The target is a YraN family protein from a Cloacimonadota bacterium: MINTVAKGTRKEKACADELEERGYITRKSIRVKYQKVDFFGFDVMALAKDGSHMLFVQVKSNRCDMKTRDAIKKLKLPPSIKKEIWIWKDRKYFIKEYYS

The starting antibody Fv, with heavy (HC) and light (LC) chains each numbered sequentially: VH: EVQLQESGPSLVKPSQTLSLTCSVTGDSVSDNEWSWIRKFPGNKLEYMGYIMAFGSALYHPSLKSRISITRDTSKNQYYLQLNSVTTEDTATYYCASINQNVWGAGTTVTVSS VL: DIVLTQSPATLSVTPGDSVSLSCRASQSINNNLHWYQQKSHESPRLLIKYAKKLASGIPSRFSGSGSGTDFTLSINSVETEDFGMYFCQQDYLRSWTFGGGTKLEIK

Folding the sequences together gives this model.
Amino acid sequence: MINTVAKGTRKEKACADELEERGYITRKSIRVKYQKVDFFGFDVMALAKDGSHMLFVQVKSNRCDMKTRDAIKKLKLPPSIKKEIWIWKDRKYFIKEYYS
Amino acid sequence: EVQLQESGPSLVKPSQTLSLTCSVTGDSVSDNEWSWIRKFPGNKLEYMGYIMAFGSALYHPSLKSRISITRDTSKNQYYLQLNSVTTEDTATYYCASINQNVWGAGTTVTVSS
Amino acid sequence: DIVLTQSPATLSVTPGDSVSLSCRASQSINNNLHWYQQKSHESPRLLIKYAKKLASGIPSRFSGSGSGTDFTLSINSVETEDFGMYFCQQDYLRSWTFGGGTKLEIK
């Protein structure tokens, strides 16, 4: 029922921190009483400082199922918004998948 | 401890297909992303592409028409296939896991008649 | 394609010197610039990621700076084990390219 908020927060923070190391401005999804408020199913948004593009990132722990991949693949976003899935391995690194 | 080891032919004739294997120990090939990089004579490096944990691959655009990266989870291996090689494909080929900062020792392939 | 131009091609120094190696990108790559060392008969070794972040196990005499198009790897007080090839590499927006390299050699 309630997912592990501390772990989910840590992986999303790690994603945002890495994107900020790359030079992005980031925003993470939040939880509001029993619900996660996200960005069209994405956990982290990254805005390029020159305004040229954004990254929308779905963050998963250890693996990602095909249902999630299919949903992200089918979602139509403007070309300036790049869709990604980042898989957080418990050994402190991300596997990254690119969908636009 | 994750270890990567390249294997395959050291000599390939022009127009043939270069096929290399990377054997992975200490991690499951299905649980990570895996790359191929090559170094030409004259010390130029080229990132060729990688295979994602899902099994889909991304390639350098200059190679996209003739490269394939695949894997076999039962053998815990991933593969490079490069079609229609020329002498300009002579290089040392490395398998690597970039996010783990682990590289194989490299294997030298010469493309010659 | 994003071209990375490294200079100088060769840098001859005496152990103890401090040096800077340059990498210039043909367009802005934000901080998506990484530095590798490669010695003879070895695989590449990651030194710096995202322009400035020292990789695990790398001596603090190595540092990186820059963003956008102009990047520098600095080695404070070069040691004999530091001689070899140095490559910059970028991975901006699913584009992967390496620079041509700088050879750091003993004078």

All structures and binding outcomes here come from computation, not from measurement.

## Design 1

What happens with LC L93H/R94Y, in CDR-L3?

Prediction: Computed binding drops sharply. In the starting design, LC L93 rests against target H53, while LC R94 contacts target Y98 and hydrogen-bonds to the target's S100 backbone. The new complex cannot be modelled reliably, and neither substitution can be singled out.

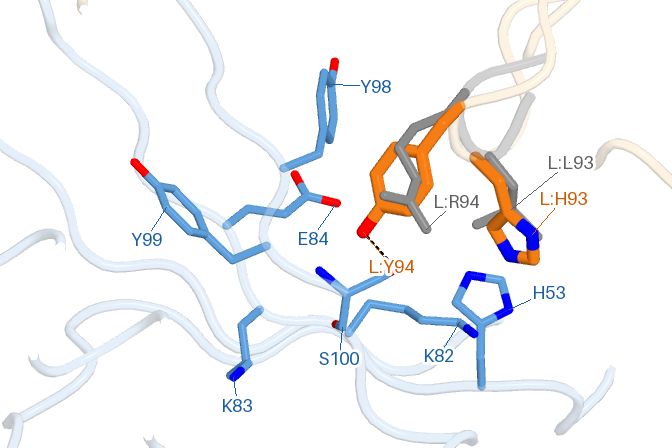
LC L93H/R94Y near target H53, Y98 and S100, with old side chains gray, new ones orange and target residues blue. Here and below, any dashes link polar atoms that lie close in one sampled model; only those that persist from model to model count as bonds in the text.

## Design 2

How does HC D27W/Y50W, in CDR-H1 and CDR-H2, fare?

Prediction: Predicted binding is about the same. HC D27 only grazes target Y93, whereas tryptophan lies against target K89 and Y93. HC W50 keeps the tyrosine's contact with target Y98. HC D31 gains a salt bridge to target K89, but HC N32 loses its hold on target I95 and its hydrogen bond to Y93, so the changes may cancel.

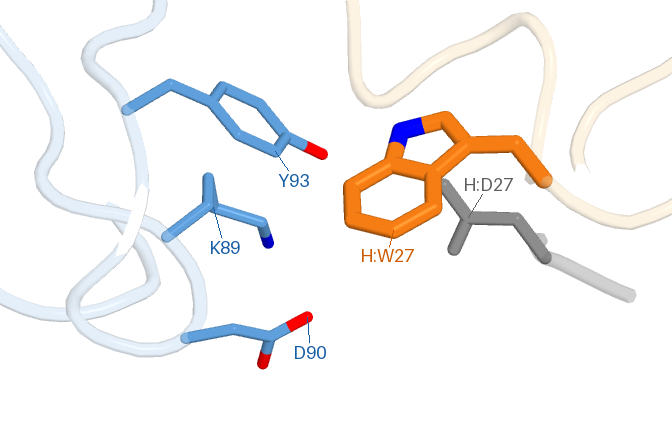
HC D27W beside target K89, D90 and Y93.

## Design 3

What follows from LC N30R/Y50N, in CDR-L1 and CDR-L2?

Prediction: This design comes out far behind in the prediction. LC N30 has little contact to lose, but LC Y50 lies across target helix residues E18, E21 and R22, hydrogen-bonding to E18 and R22. Losing that ring is a plausible cause, though the substitutions are not separated and no dependable structure emerges.

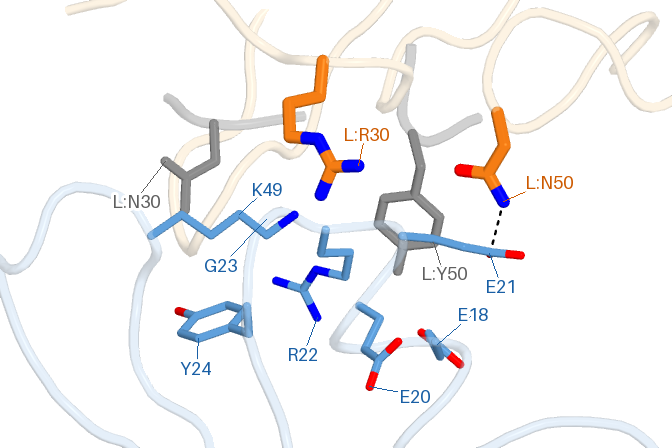
LC N30R/Y50N near target E18, E21, R22 and G23.

## Design 4

What is the effect of HC N32W with LC N32S, in the first CDR of each chain?

Prediction: Computed binding holds roughly level. HC W32 gives up the asparagine's hydrogen bond to target Y93, still touches Y93 and I95, and reaches K89. LC S32 hydrogen-bonds to target R22 instead of simply resting on it. LC D91 also forms a salt bridge with target R22, and LC W96 meets target Y98, without net benefit.

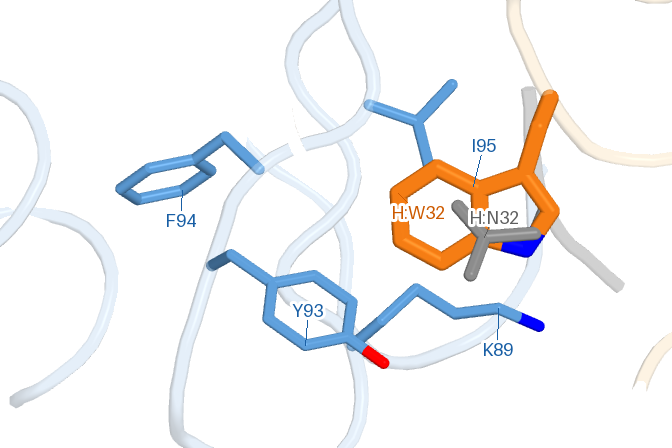
HC N32W among target K89, Y93 and I95.

## Design 5

Where does HC F54W with LC N31S, in CDR-H2 and CDR-L1, land?

Prediction: It roughly ties with the running best in the prediction. HC W54 stays against target R69, but both it and HC M52 lose touch with target E97. LC S31 drops the hydrogen bond to the target's E21 backbone while keeping the backbone-to-backbone bond with R22, which needs no particular side chain.

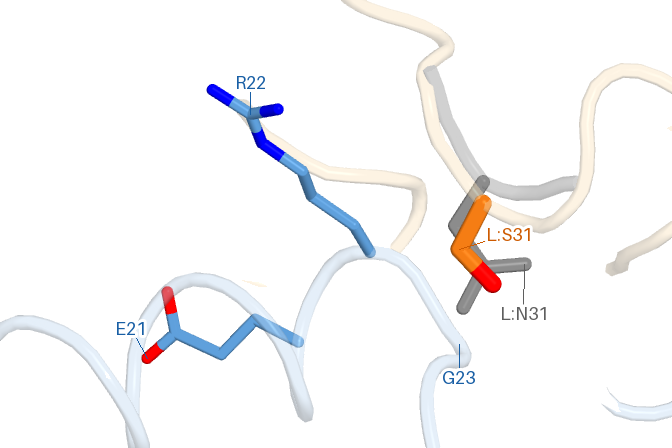
LC N31S beside target E21, R22 and G23.

## Design 6

What does the charge reversal HC D27K do in CDR-H1?

Prediction: Predicted binding changes little. The lysine forms a salt bridge with target D90 and a hydrogen bond to Y93, and HC D31 pairs with target K89. However, HC N32 loses its own bond to target Y93, and both HC N32 and E33 leave target I95. The loop seems to trade contacts evenly.

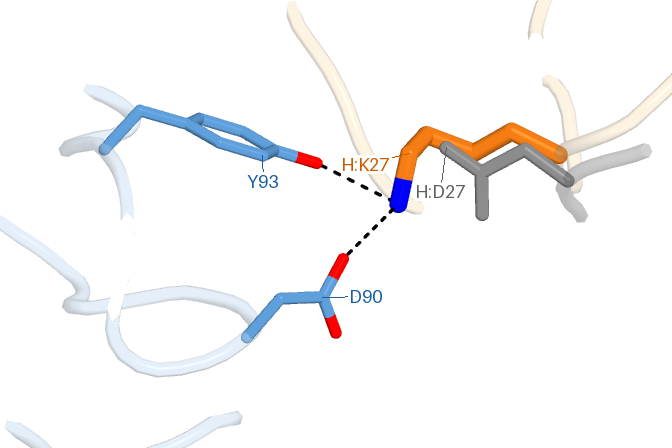
HC D27K with target D90 and Y93.

## Design 7

How does HC N32Y/M52L, in CDR-H1 and CDR-H2, compare?

Prediction: Predicted binding is much weaker. The original residues meet target Y93 and I95 (HC N32) and target E97 (HC M52), and the new model is too uncertain to show what replaces those contacts. Bulk at HC 32 is an incomplete explanation, since Design 4 accommodates tryptophan there.

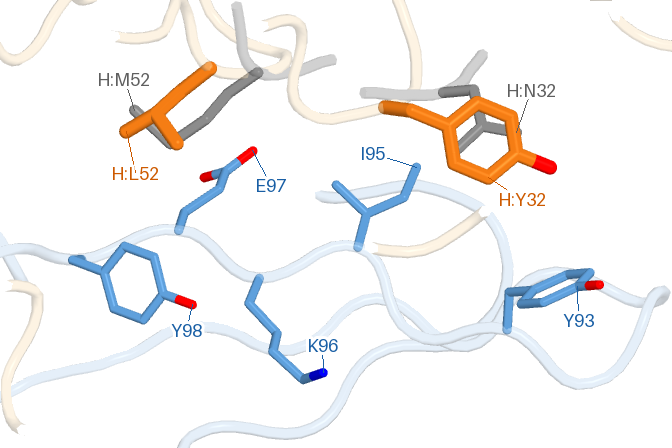
HC N32Y/M52L near target Y93, I95 and E97.

## Design 8

What comes of HC D31S, in CDR-H1?

Prediction: Computed binding stays about where it was. HC D31 hydrogen-bonds through its backbone to target K89, while serine only brushes target K89 and I95. That bond appears to contribute little.

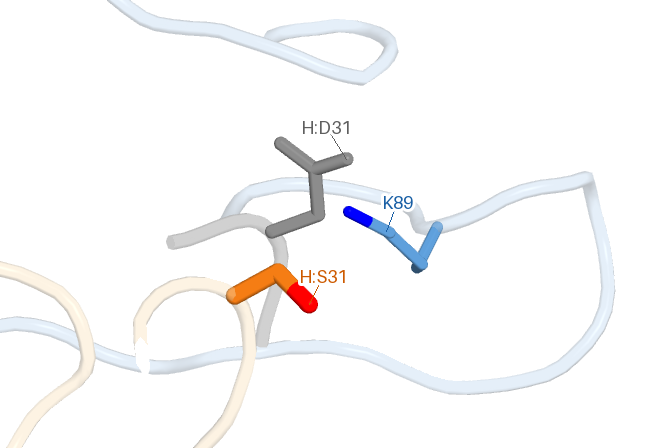
HC D31S next to target K89.

## Design 9

What happens when HC M52F puts a ring into CDR-H2?

Prediction: Computed binding goes down. Phenylalanine touches target E97 just as methionine does, and LC N30 even gains contacts with target R22 and G23. The contacts do not explain the decline, though flexible methionine may fit this strand better than a rigid ring.

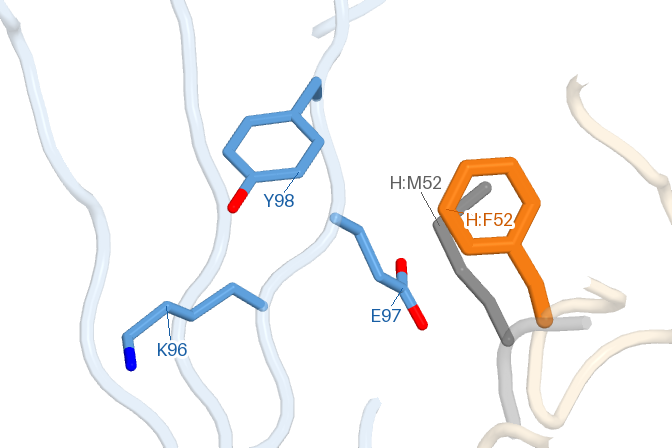
HC M52F beside target K96, E97 and Y98.

## Design 10

How does LC R94S, in CDR-L3, fare on its own?

Prediction: It comes out behind in the prediction. Serine still touches target Y98 but lacks the arginine's hydrogen bond to the target's S100 backbone. The bond need not be the cause, as such a short side chain probably also covers less of the tyrosine ring.

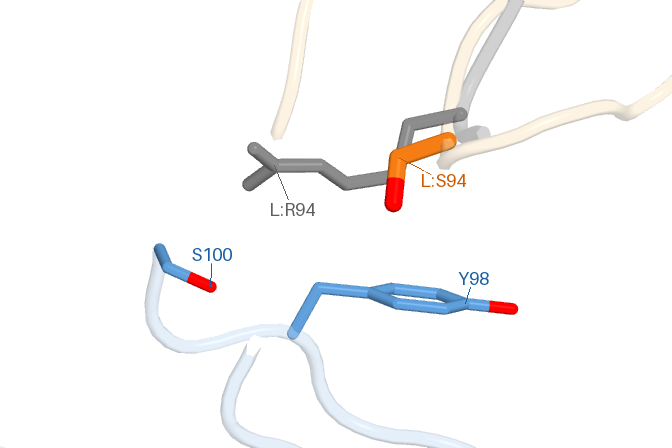
LC R94S with target Y98 and S100.

## Design 11

What does LC N31R do in CDR-L1?

Prediction: Predicted binding is stronger. Arginine keeps the asparagine's contacts with target E21 and R22 and adds a hydrogen bond to the target's E20 backbone. A long, positive side chain plausibly suits the exposed carbonyls at the end of this glutamate-rich helix. This design becomes the running best.

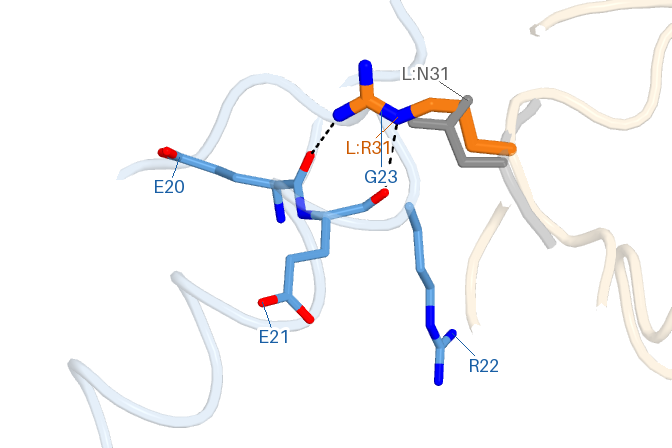
LC N31R alongside target E20, E21 and R22.

## Design 12

What about arginine in CDR-L3, with LC L93R?

Prediction: Computed binding goes down. The new side chain leaves target H53 for K82 and a salt bridge with E84. Meanwhile LC Y92 loses target H53, LC R94 loses its bond to target S100, and HC Y50 loses target Y98. The salt bridge apparently cannot repay the disruption around it.

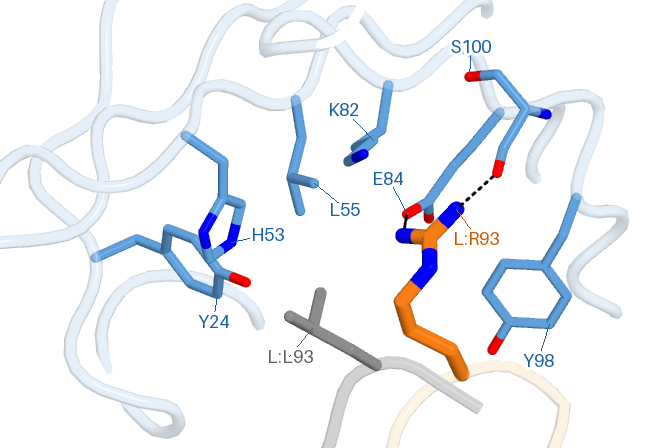
LC L93R among target H53, K82, E84 and Y98.

## Design 13

What results from HC M52L with LC R94E, in CDR-H2 and CDR-L3?

Prediction: Predicted binding is weaker. HC L52 still touches target E97 and LC E94 still touches target Y98, but the bond to target S100 disappears and HC Y50 parts from target Y98. Glutamate may be unwelcome near the target's negatively charged C-terminus, although the leucine could equally be responsible.

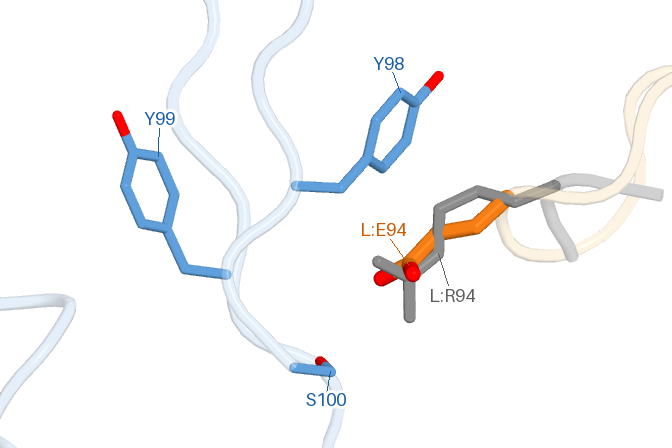
LC R94E near target Y98, Y99 and S100.

## Design 14

How does LC L93F, in CDR-L3, compare with the running best?

Prediction: It falls behind in the prediction. Phenylalanine keeps the leucine's contact with target H53 and adds K82, while HC M52 loses target E97. Taken with Design 12, this suggests that larger side chains here unsettle other parts of the interface.

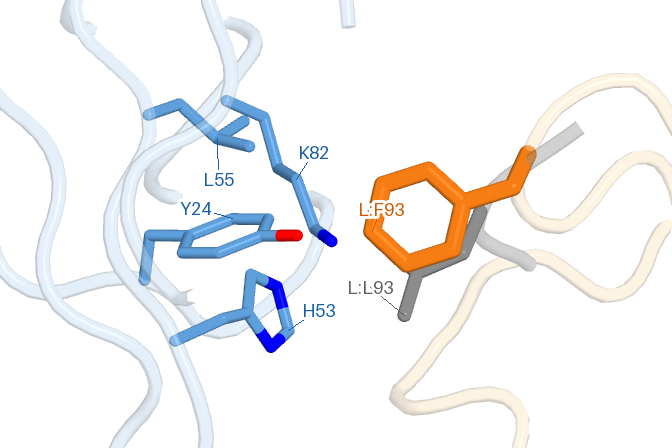
LC L93F beside target H53 and K82.

## Design 15

What is the effect of LC N30L/K53R, in CDR-L1 and CDR-L2?

Prediction: Computed binding goes up. In the running best, LC N30 touches target G23 and hydrogen-bonds to the R22 backbone. Leucine gives up that bond and nestles among target G23, Y24, A48 and D50, a partly nonpolar patch. LC R53 preserves the lysine's salt bridge to target E21. LC N32 takes over from LC Y50 in hydrogen-bonding to target R22, and HC Y50 loses target Y98.

The leucine's broader contact is the likelier source of the gain, but it is not tested alone. Both substitutions join the running best.

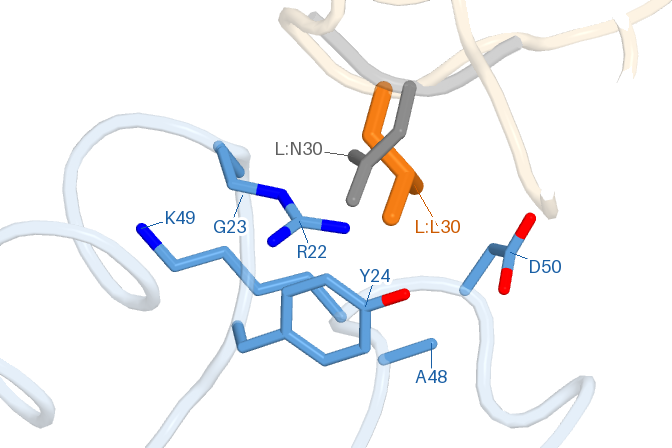
LC N30L among target G23, Y24, A48 and D50.

## Design 16

What follows from LC Y92L, in CDR-L3?

Prediction: Predicted binding is essentially unchanged. Tyrosine lies against target H53, whereas leucine only skims H53 and Y24. HC Y50 regains target Y98 and LC S28 hydrogen-bonds to target D50, while LC R31 loses some contact with target E21. The ring seems dispensable.

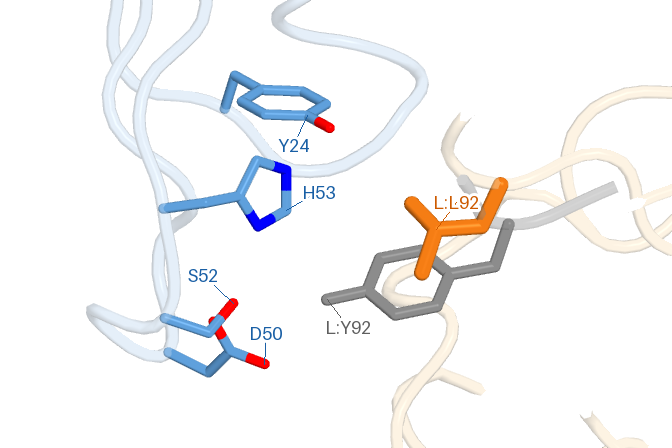
LC Y92L near target Y24, D50 and H53.

## Design 17

And what does LC Y92L/R94K do in the same loop?

Prediction: It draws about level in the prediction. The shifts of Design 16 recur, LC L93 reaches target K82, and HC E33 loses its bond to the target's K96 backbone. LC K94 stays against target Y98 without bonding to S100, so a long side chain may matter more here than that bond.

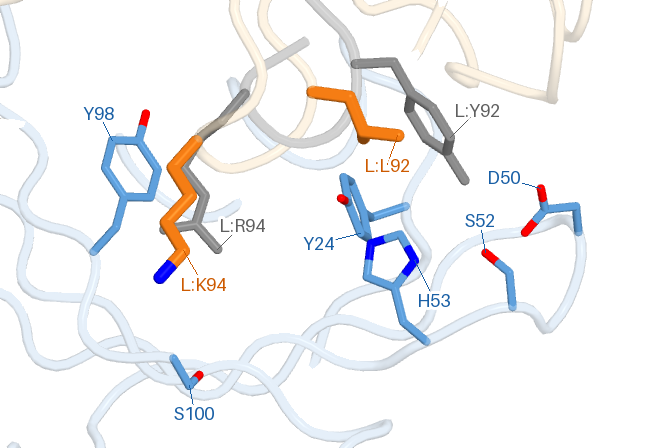
LC Y92L/R94K with target H53, Y98 and S100.

## Design 18

How does HC N32D with LC R94Q, in CDR-H1 and CDR-L3, fare?

Prediction: The pair comes out ahead in the prediction. HC D32 keeps the asparagine's contact and hydrogen bond with target Y93. LC Q94 retains target Y98 but not the S100 bond, and HC D31 loses its backbone bond to target K89. These changes do not explain the gain. Aspartate may suit the basic loop holding target K89 and R91, but neither substitution is isolated. Both are kept.

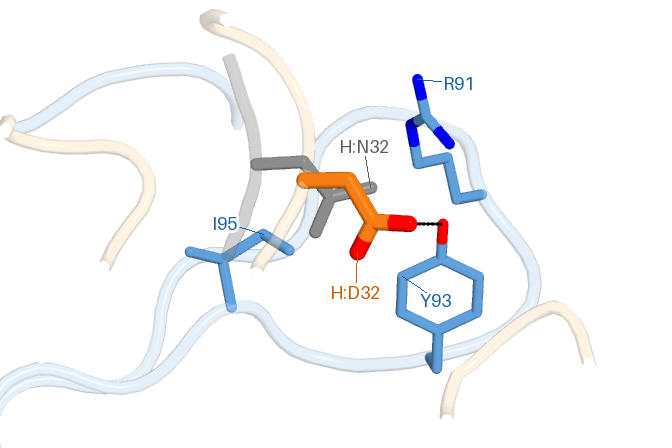
HC N32D beside target R91, Y93 and I95.

## What the predictions favor

Design 18 is the best overall, carrying HC N32D and LC N30L/N31R/K53R/R94Q, and its predicted binding is far stronger than the starting design's.

Its sequence is: VH: EVQLQESGPSLVKPSQTLSLTCSVTGDSVSDDEWSWIRKFPGNKLEYMGYIMAFGSALYHPSLKSRISITRDTSKNQYYLQLNSVTTEDTATYYCASINQNVWGAGTTVTVSS VL: DIVLTQSPATLSVTPGDSVSLSCRASQSILRNLHWYQQKSHESPRLLIKYAKRLASGIPSRFSGSGSGTDFTLSINSVETEDFGMYFCQQDYLQSWTFGGGTKLEIK

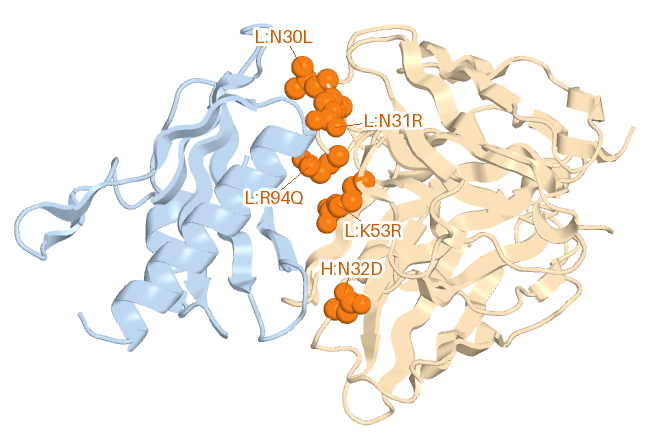
The whole final complex, with the target pale blue, the binder pale orange and side chains that differ from the start as orange spheres.

Around the target's E18–R22 helix, the predictions favor arginine at LC 31, the only gain traced to a single substitution, and a positive residue at LC 53 facing target E21. They also support keeping LC Y50 across that helix and placing leucine at LC 30 against target Y24 and A48, though both rest on paired substitutions.

At the target's K89–Y93 loop, the final model has an acidic CDR-H1: HC D27 and D31 form salt bridges with target R91 and K89, and HC D32 hydrogen-bonds to target Y93. HC 27 and 31 tolerate other residues, at least in the starting design. Along the adjoining strand, HC E33 meets target I95 and K96, methionine is preferred at HC 52 against target E97, and target Y98 appears to suit a long, non-acidic side chain at LC 94. Against target H53, leucine remains the best residue tried at LC 93.

The predictions argue against arginine or phenylalanine at LC 93, serine at LC 94 and phenylalanine at HC 52, and cast doubt on leucine at HC 52. They give no reward for an added ring or salt bridge that costs contacts elsewhere.